Researcher: The target is an Sm domain-containing protein from the Asgard group, and the binder is a nanobody.

Target sequence: MSMSSIPVNSLRKALNKQVIIRLKDNVRYKGKLVSFDQNMNVWLRESTEIIEDEEVASYGDIFVRGNNILFVQVNIEDYPA

Starting nanobody: QVQLQESGGGSVQAGGSLKLSCAASGRTISGNAMGWFRQAPGQDREFVATIFADGYAYYADSVKGRFTISRDNAKNTGYLQMNSLKPEDTAVYYCAASRRDIIWSERLIDYWGQGTQVTVSS

Predicted starting complex, target first:
């Protein structure tokens, strides 16, 4: 239904950082968060599709409708380099 | 199965206006996202605008406030009204449509038009 599960302040802190977006159909995209709006529509750069923790396809710039986002994973830089 | 045909391109003086049309045939695409990209010589194709099935429209910063995207589902046709044109808007404009109505990306476009030239002279 909606993106009410993602606090706006947490998303604002992730601007210009890598995020992973999970859609309601379980497709995942990883990319740099460029912008979002009050309806949680999201713009990513340098995005890739994620399957089983592997980046399997590059889609460049993508715009994702917020009403189809299940959640957004932030702080993915916590994994060791 | 879907064919997109642009029209309305041409030459205009800076500050002028043009309206592009994108007629779809083969089947109804009212449930699809439709949009426009453009490509100037020697440059990568760039996003211009998209409109989703529910009417939500999104624009590149370079055209926001000057361009308006719309669609007429009864005619299976999309439009791009371009006002206050600048020489920097000179490009081949491509209509695009995606079977997905939840995401817009150049690499996820299912149908492309042939392109129409827009030339803006100073």
């Amino acid at each position: 239904m909606s993106m009410s599960s993602i606090p706006v302040n947490s998303l604002r802190k992730a601007l210009n950082k890598q995020v992973i977006i999970r859609l309601k159909d379980n497709v995942r995209y990883k990319g740099k968060l460029v912008s979002f709006d009050q309806n949680m529509n999201v713009w990513l750069r340098e995005s890739t599709e994620i399957i089983e923790d592997e980046e399997v396809a590059s889609y460049g710039d993508i715009f994702v409708r917020g009403n189809n986002i299940l959640f957004v994973q932030v702080n993915i830089e916590d994994y060791p380099a | 199965q879907v064919q997109l045909q642009e029209s309305g391109g041409g030459s205009v003086q800076a500050g002028g206006s043009l309206k592009l049309s994108c007629a779809a045939s083969g089947r109804t695409i009212s449930g699809n996202a439709m949009g426009w990209f453009r490509q100037a010589p020697g440059q990568d194709r760039e996003f211009v605008a998209t409109i989703f099935a529910d009417g939500y429209a999104y624009y590149a910063d370079s055209v926001k406030g000057r361009f308006t995207i719309s669609r007429d589902n009864a005619k299976n046709t999309g439009y791009l009204q371009m006002n206050s044109l600048k020489p920097e808007d000179t490009a081949v404009y491509y209509c695009a449509a995606s079977r997905r109505d939840i995401i817009w990306s150049e690499r996820l476009i299912d149908y492309w038009g042939q392109g129409t030239q827009v030339t803006v002279s100073s």

Where is the site?

Modeller: Mostly on the target's strands, including Y29, W43 and the stretch from S58 to V64, followed by R65 in a loop. Numbering is sequential along each chain, not an antibody scheme. Every structure and outcome here is predicted, not measured.

Researcher: In the binder's CDR2, Y56 hydrogen-bonds to target D37 and rests against F63 and R65. In CDR3, S105 bonds to the backbone of target Y59 and D61 and touches I62. Is Y56->E/S105->R predicted to outperform the starting design?

Modeller: No, it underperforms by far, with no reliable pose. Putting charges into two packed positions may be responsible, but their effects cannot be separated.

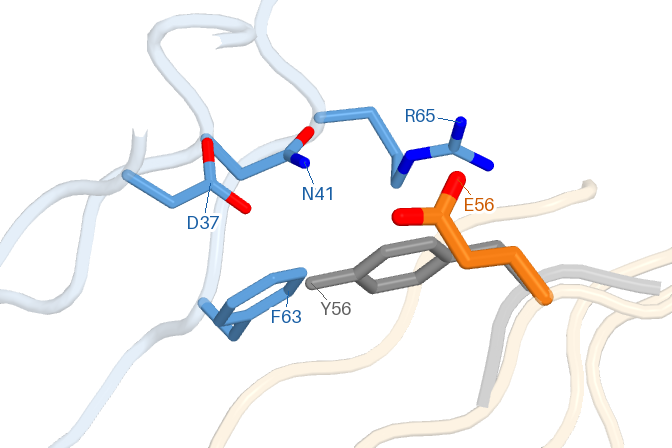
Y56->E is overlaid on the earlier pose, with the old side chain gray, the new one orange, and target D37, N41, F63 and R65 blue. Each close-up shows one of several predicted models, with close polar atoms joined by dashes; the discussion ignores those that don't recur across predictions.

Researcher: Binder F52, in CDR2, lies against target F63 and R65. Does F52->L strengthen binding?

Modeller: No, predicted binding gets much weaker, and the nanobody's placement becomes uncertain. A flat ring probably fits against the target's phenyl and guanidinium groups better than branched leucine does.

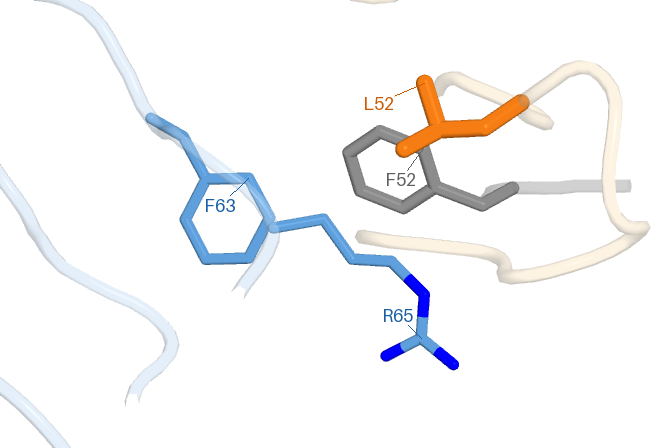
F52->L is shown beside target F63 and R65.

Researcher: Binder Y58 contacts target W43 and F63, while binder R107 touches target Y59 and bonds to the S58 backbone. Tell me whether Y58->L/R107->P leaves binding better or worse.

Modeller: Neither; predicted binding is about equal, so the starting design remains the current lead. Both replacements keep the packing partners, which may explain why losing the hydrogen bond is tolerated.

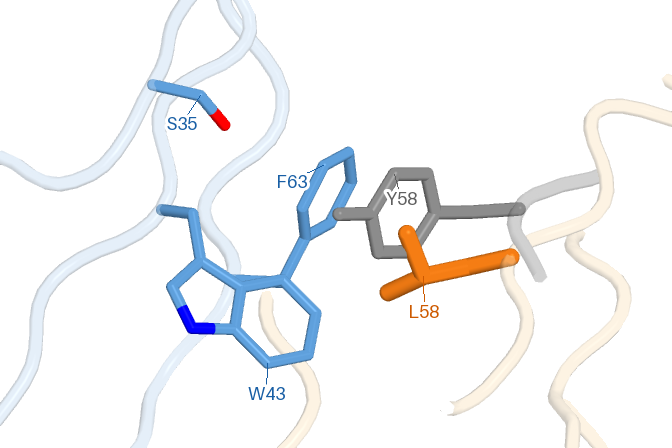
Y58->L is shown with target S35, W43 and F63.

Researcher: Binder L108, in CDR3, leans on target Y59. Does L108->V strengthen or weaken the complex?

Modeller: It weakens the modelled complex. Valine still reaches Y59, but contacts shift elsewhere: binder R100 gains a salt bridge to target E49, while hydrogen bonds from binder Y56 to target D37 and binder I102 to target R65 disappear. The shorter side chain may reseat the loop.

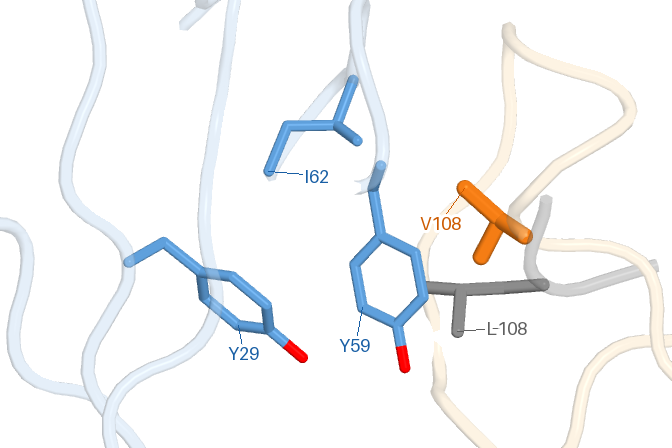
L108->V appears with target Y29, Y59 and I62.

Researcher: Binder I102, in CDR3, pairs backbone to backbone with target R65 and touches N68. Might I102->K be expected to bind more poorly?

Modeller: No, it is expected to bind better, and becomes the current lead. Lysine keeps the same contacts, so they do not explain the gain. It may suit the polar surroundings better.

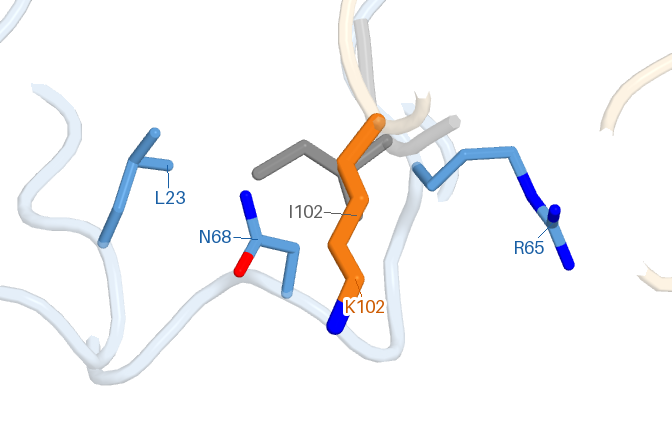
I102->K appears with target L23, R65 and N68.

Researcher: Binder D54, in CDR2, forms a salt bridge with target R65, and binder R107 rests on target Y59. Is D54->V/R107->T worse at binding than the current lead?

Modeller: Yes, it is predicted to be far worse, with no dependable pose. Valine cannot pair with arginine's charge, a likely cost, though threonine may contribute too.

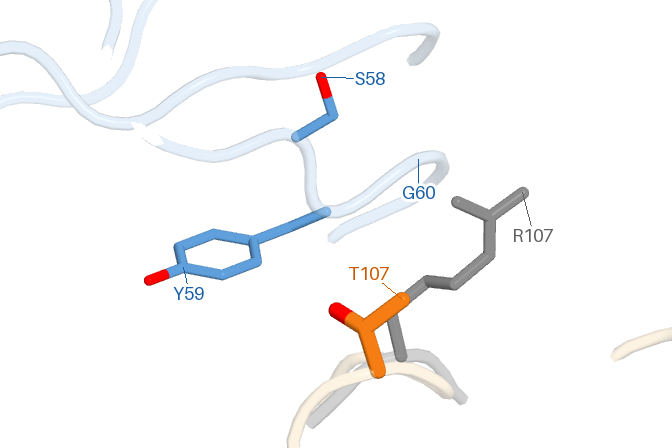
R107->T is shown near target S58, Y59 and G60.

Researcher: Binder F52 contacts target F63 and R65, binder K102 meets target R65 and N68, and binder I103 touches target Y29. Does F52->E/K102->Q/I103->M outperform the current lead?

Modeller: No, it falls far short in the prediction and finds no convincing placement. Losing the ring at 52 was already costly alone and could account for this.

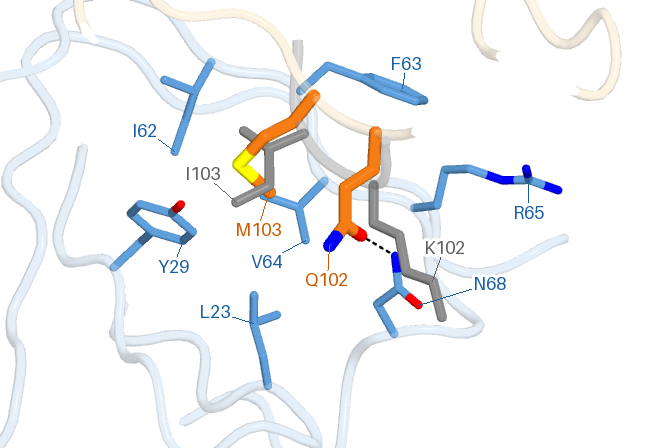
K102->Q/I103->M appears with target Y29, V64, R65 and N68.

Researcher: Binder D54 pairs with target R65. Binder Y56 now bonds to target N41 and touches F63 and R65, and binder R107 meets target Y59. Does D54->G/Y56->F/R107->V strengthen binding?

Modeller: No, computed binding is much weaker. Glycine makes no lasting contact, phenylalanine keeps only target F63, and valine stays on Y59. Removing both the carboxylate and the hydroxyl probably strips CDR2 of its polar anchors.

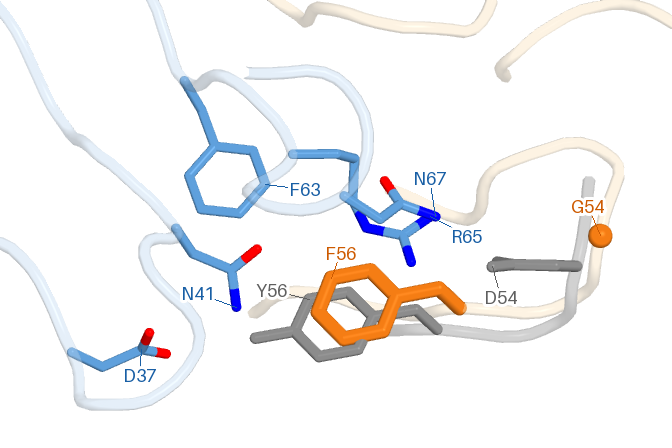
D54->G/Y56->F appears with target D37, N41, F63 and R65.

Researcher: Binder Y58 touches target W43 and F63, binder W104 pairs with that F63's backbone, and binder L108 touches target Y59. Tell me whether Y58->M/W104->M/L108->I binds better or worse.

Modeller: Worse, by prediction. Those contacts survive, and M58 adds target N41 and V42, but binder Y56 loses its bond to target N41 and binder I103 leaves target Y29. The added packing apparently does not compensate.

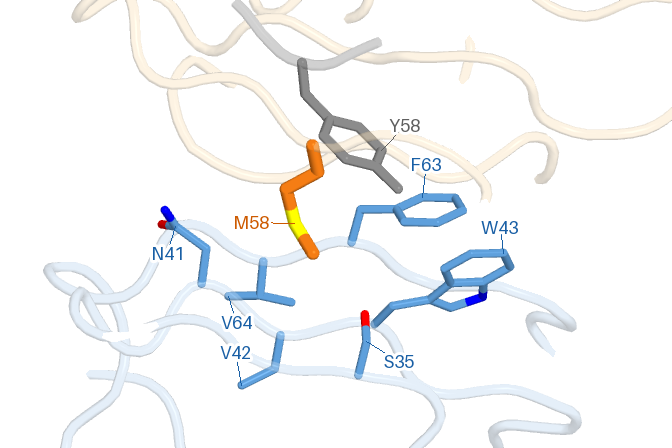
Y58->M is shown among target N41, V42, W43 and F63.

Researcher: Binder F52 and Y58 together cover target W43, F63 and R65, and binder S105 bonds to the target backbone at Y59 and D61. Does F52->L/Y58->W/S105->V strengthen or weaken the complex?

Modeller: It greatly weakens the predicted complex. Leucine and tryptophan keep the same partners, while valine touches target Y59 and I62 without serine's hydrogen bonds. F52->L is a plausible cause, given its effect alone, but the others may add to it.

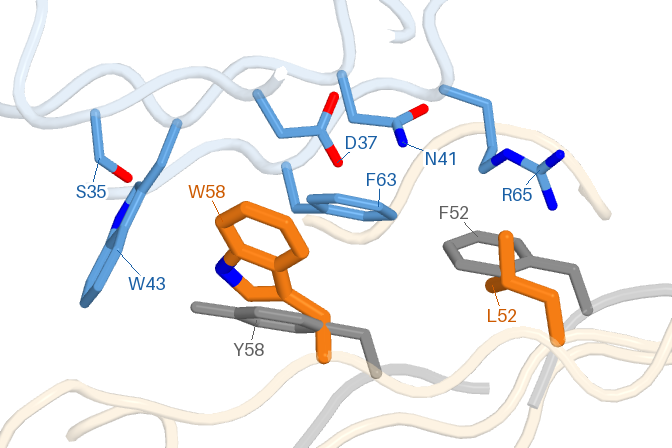
F52->L/Y58->W appears with target W43, F63 and R65.

Researcher: Binder R100, in CDR3, hydrogen-bonds to target Y29 and Y59. Might R100->W bind more poorly?

Modeller: Yes, poorer binding is expected. Tryptophan finds no stable contact. The rigid ring probably cannot replace arginine's reach and multiple hydrogen-bond donors.

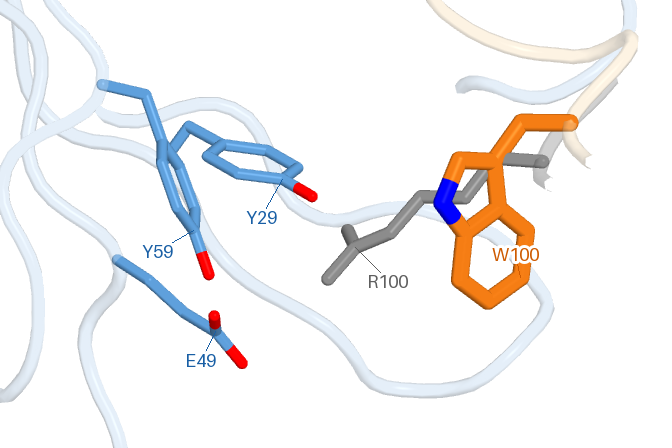
R100->W is shown with target Y29, E49 and Y59.

Researcher: Binder D54 has its salt bridge to target R65, and binder I103 sits against target Y29. Is D54->Q/I103->F worse than the current lead?

Modeller: Yes, predicted binding is far worse, and the pose is unresolved. Glutamine lacks the negative charge and phenylalanine may crowd the target's strands; either could be responsible.

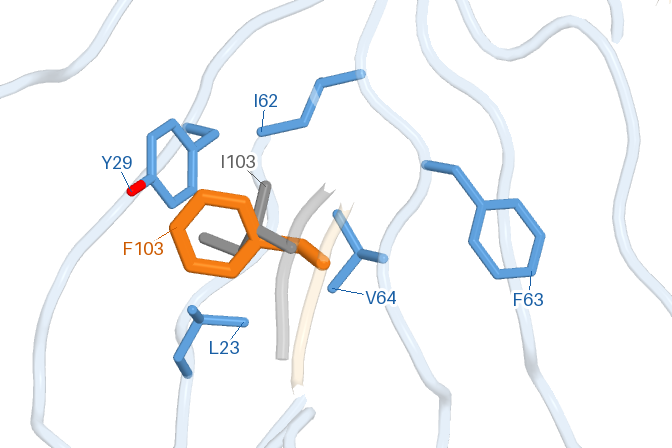
I103->F appears with target L23, Y29, I62 and V64.

Researcher: Binder R107 lies along target Y59. Does R107->T alone outperform the current lead?

Modeller: No, it is predicted to underperform. Threonine still touches Y59, so the contacts offer little explanation. The drop is smaller than with D54->V included, suggesting that losing the aspartate carries its own cost.

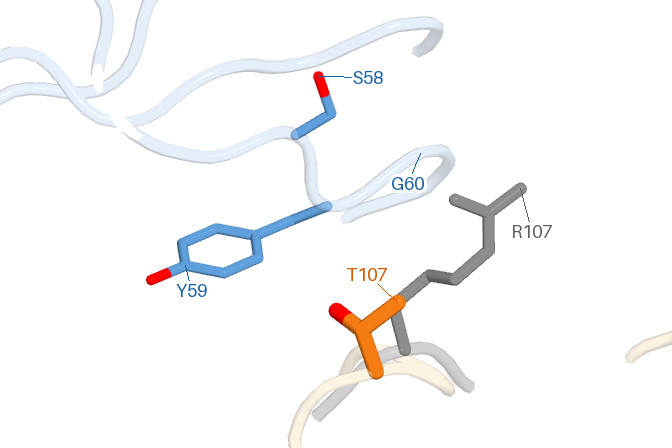
R107->T appears beside target S58, Y59 and G60.

Researcher: Binder I103 touches target Y29, while binder S105 contacts target I62 and bonds to the Y59 and D61 backbone. Does I103->V/S105->G strengthen binding?

Modeller: Yes, it strengthens predicted binding, and this variant, retaining K102, becomes the current lead. Valine contacts target Y29, I62 and V64, while glycine only grazes D61 and I62. Smaller residues may let CDR3 settle closer, outweighing the lost hydrogen bonds, though neither substitution can be credited alone.

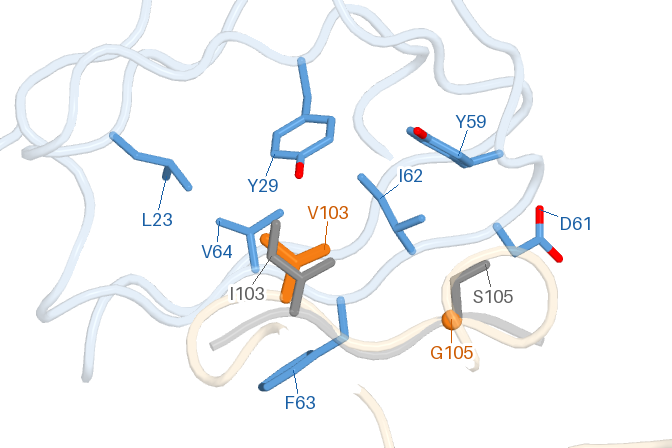
I103->V/S105->G appears with target Y29, D61, I62 and V64.

Researcher: Binder Y56 bonds to target D37 and N41 and touches F63 and R65. Binder D101 just brushes target R65, and binder R107 contacts target S58 and Y59. Tell me whether Y56->V/D101->P/R107->Y leaves binding better or worse.

Modeller: Worse, as modelled. Valine keeps only target R65, proline has no persistent contact, and tyrosine keeps only target Y59. Binder Y58 picks up a bond to target N41, apparently too little to offset the losses.

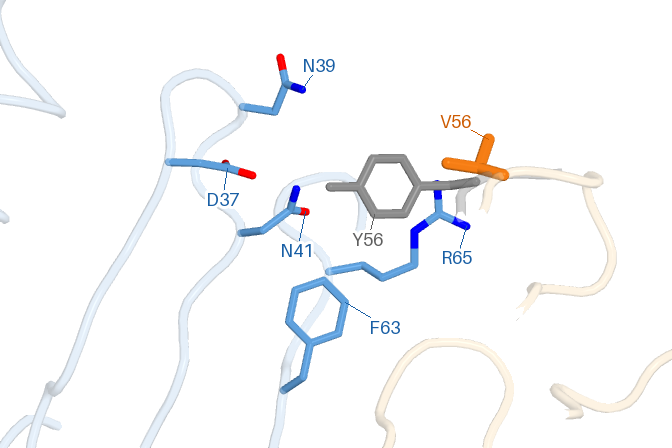
Y56->V is shown with target D37, N41, F63 and R65.

Researcher: Binder N32 in CDR1 and S98 in CDR3 have no consistent target contact. Binder K102 pairs with target R65's backbone and touches N68. Does N32->Y/S98->L/K102->Y strengthen or weaken the complex?

Modeller: It strengthens the predicted complex, and all three substitutions join the current lead. Y102 keeps the backbone bond, nestles against target L23, D25, R65 and N68, and hydrogen-bonds to D25. That broader footprint may help, but indirect effects from Y32 and L98, still without firm contacts, cannot be excluded.

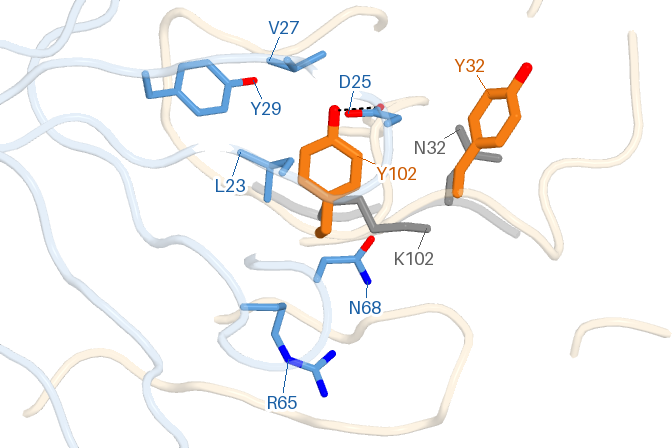
N32->Y/K102->Y appears with target L23, D25, R65 and N68.

Researcher: Binder V103 touches target Y29 and I62, and binder L108 touches target Y59 and I62. Might V103->I/L108->F bind more poorly?

Modeller: Yes, poorer binding is expected. Isoleucine trades target I62 for V64, and phenylalanine adds Y29. Binder R100 loses its contacts with target V27, Y29 and E49, so the extra bulk may displace it.

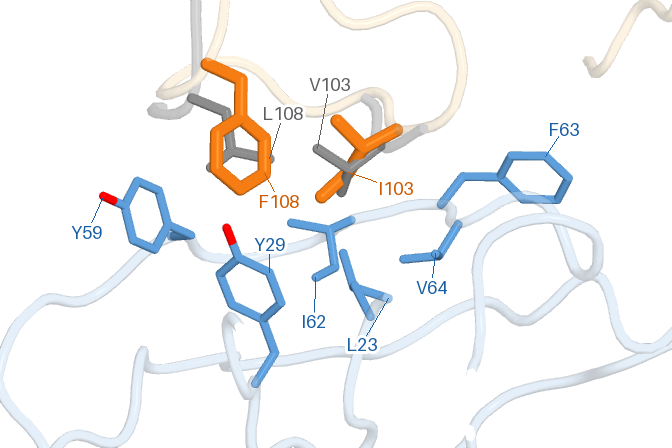
V103->I/L108->F appears with target Y29, Y59, I62 and V64.

Researcher: Binder F52 rests on target F63 and R65, and binder Y58 bonds to target W43 and touches F63. Binder R100 touches target V27, bonds to Y29 and forms a salt bridge with E49. Is F52->I/Y58->F/R100->K worse at binding?

Modeller: Yes, it is predicted to be worse. Isoleucine only skims target R65, phenylalanine packs without the hydrogen bond, and lysine scarcely reaches target V27 and Y29. Preserving hydrophobicity or charge seems insufficient when shape and bonding groups change.

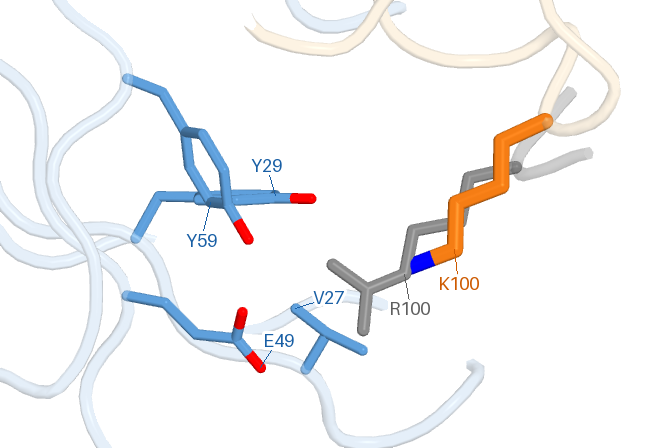
R100->K is shown with target V27, Y29 and E49.

Researcher: Binder Y58 engages target W43 and F63, and binder G105 lightly touches target D61 and I62. Does Y58->Q/G105->S outperform the current lead?

Modeller: No, it is predicted to underperform. Serine regains its bonds to the target backbone. Glutamine still bonds to target W43 and touches F63, but loses the packing against W43. That loss, or serine shifting CDR3, could explain the result.

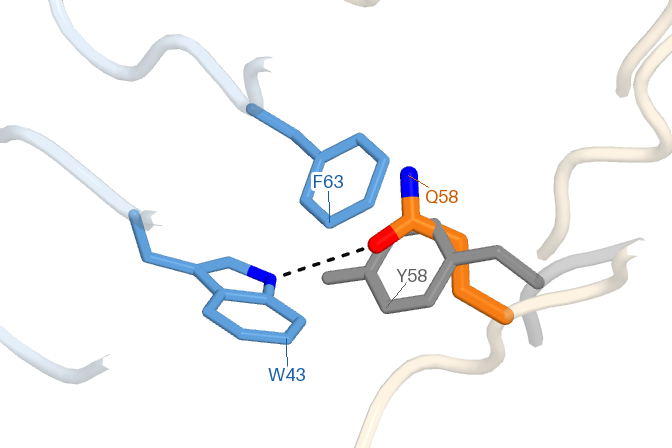
Y58->Q is shown beside target W43 and F63.

Researcher: Which design is best overall?

Modeller: The one carrying N32->Y/S98->L/I102->Y/I103->V/S105->G. It is predicted to bind far better than the start, with a confidently modelled interface.

Its sequence: QVQLQESGGGSVQAGGSLKLSCAASGRTISGYAMGWFRQAPGQDREFVATIFADGYAYYADSVKGRFTISRDNAKNTGYLQMNSLKPEDTAVYYCAALRRDYVWGERLIDYWGQGTQVTVSS

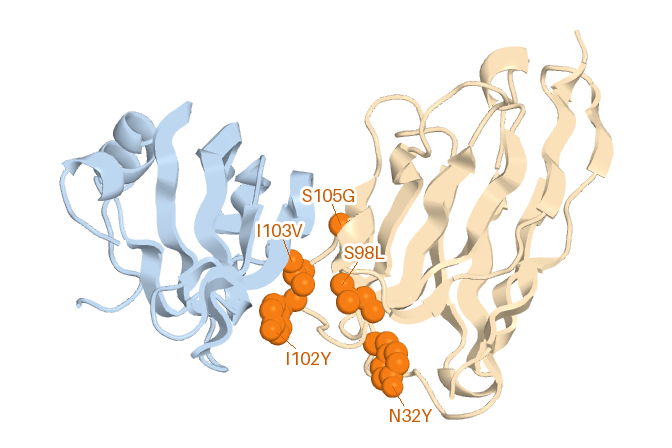
The final complex has the target in pale blue and the binder in pale orange, with side chains that differ from the start as orange spheres.

Researcher: What does this target want from a binder?

Modeller: In CDR2, the predictions favor an aromatic ring at 52 against target F63 and R65, an aspartate at 54 to pair with that arginine, and a tyrosine at 56 that both packs and hydrogen-bonds. Tyrosine suits binder position 58 beside target W43, although leucine is tolerated in one paired substitution.

In CDR3, they favor arginine at 100, reaching target Y29 and E49, and backbone pairing from binder 102 and 104 to target R65 and F63. Lysine improves on isoleucine at 102, and the best design has tyrosine there, reaching target D25. The small binder pair V103 and G105 is favored together, with R107 and L108 covering target Y59.

They disfavor removing CDR2's polar anchors or the ring at 52, replacing R100, shortening L108 and, less certainly, adding bulk at 103 or 105. Extra contacts at one position can come with losses elsewhere, so judge each substitution across the whole interface.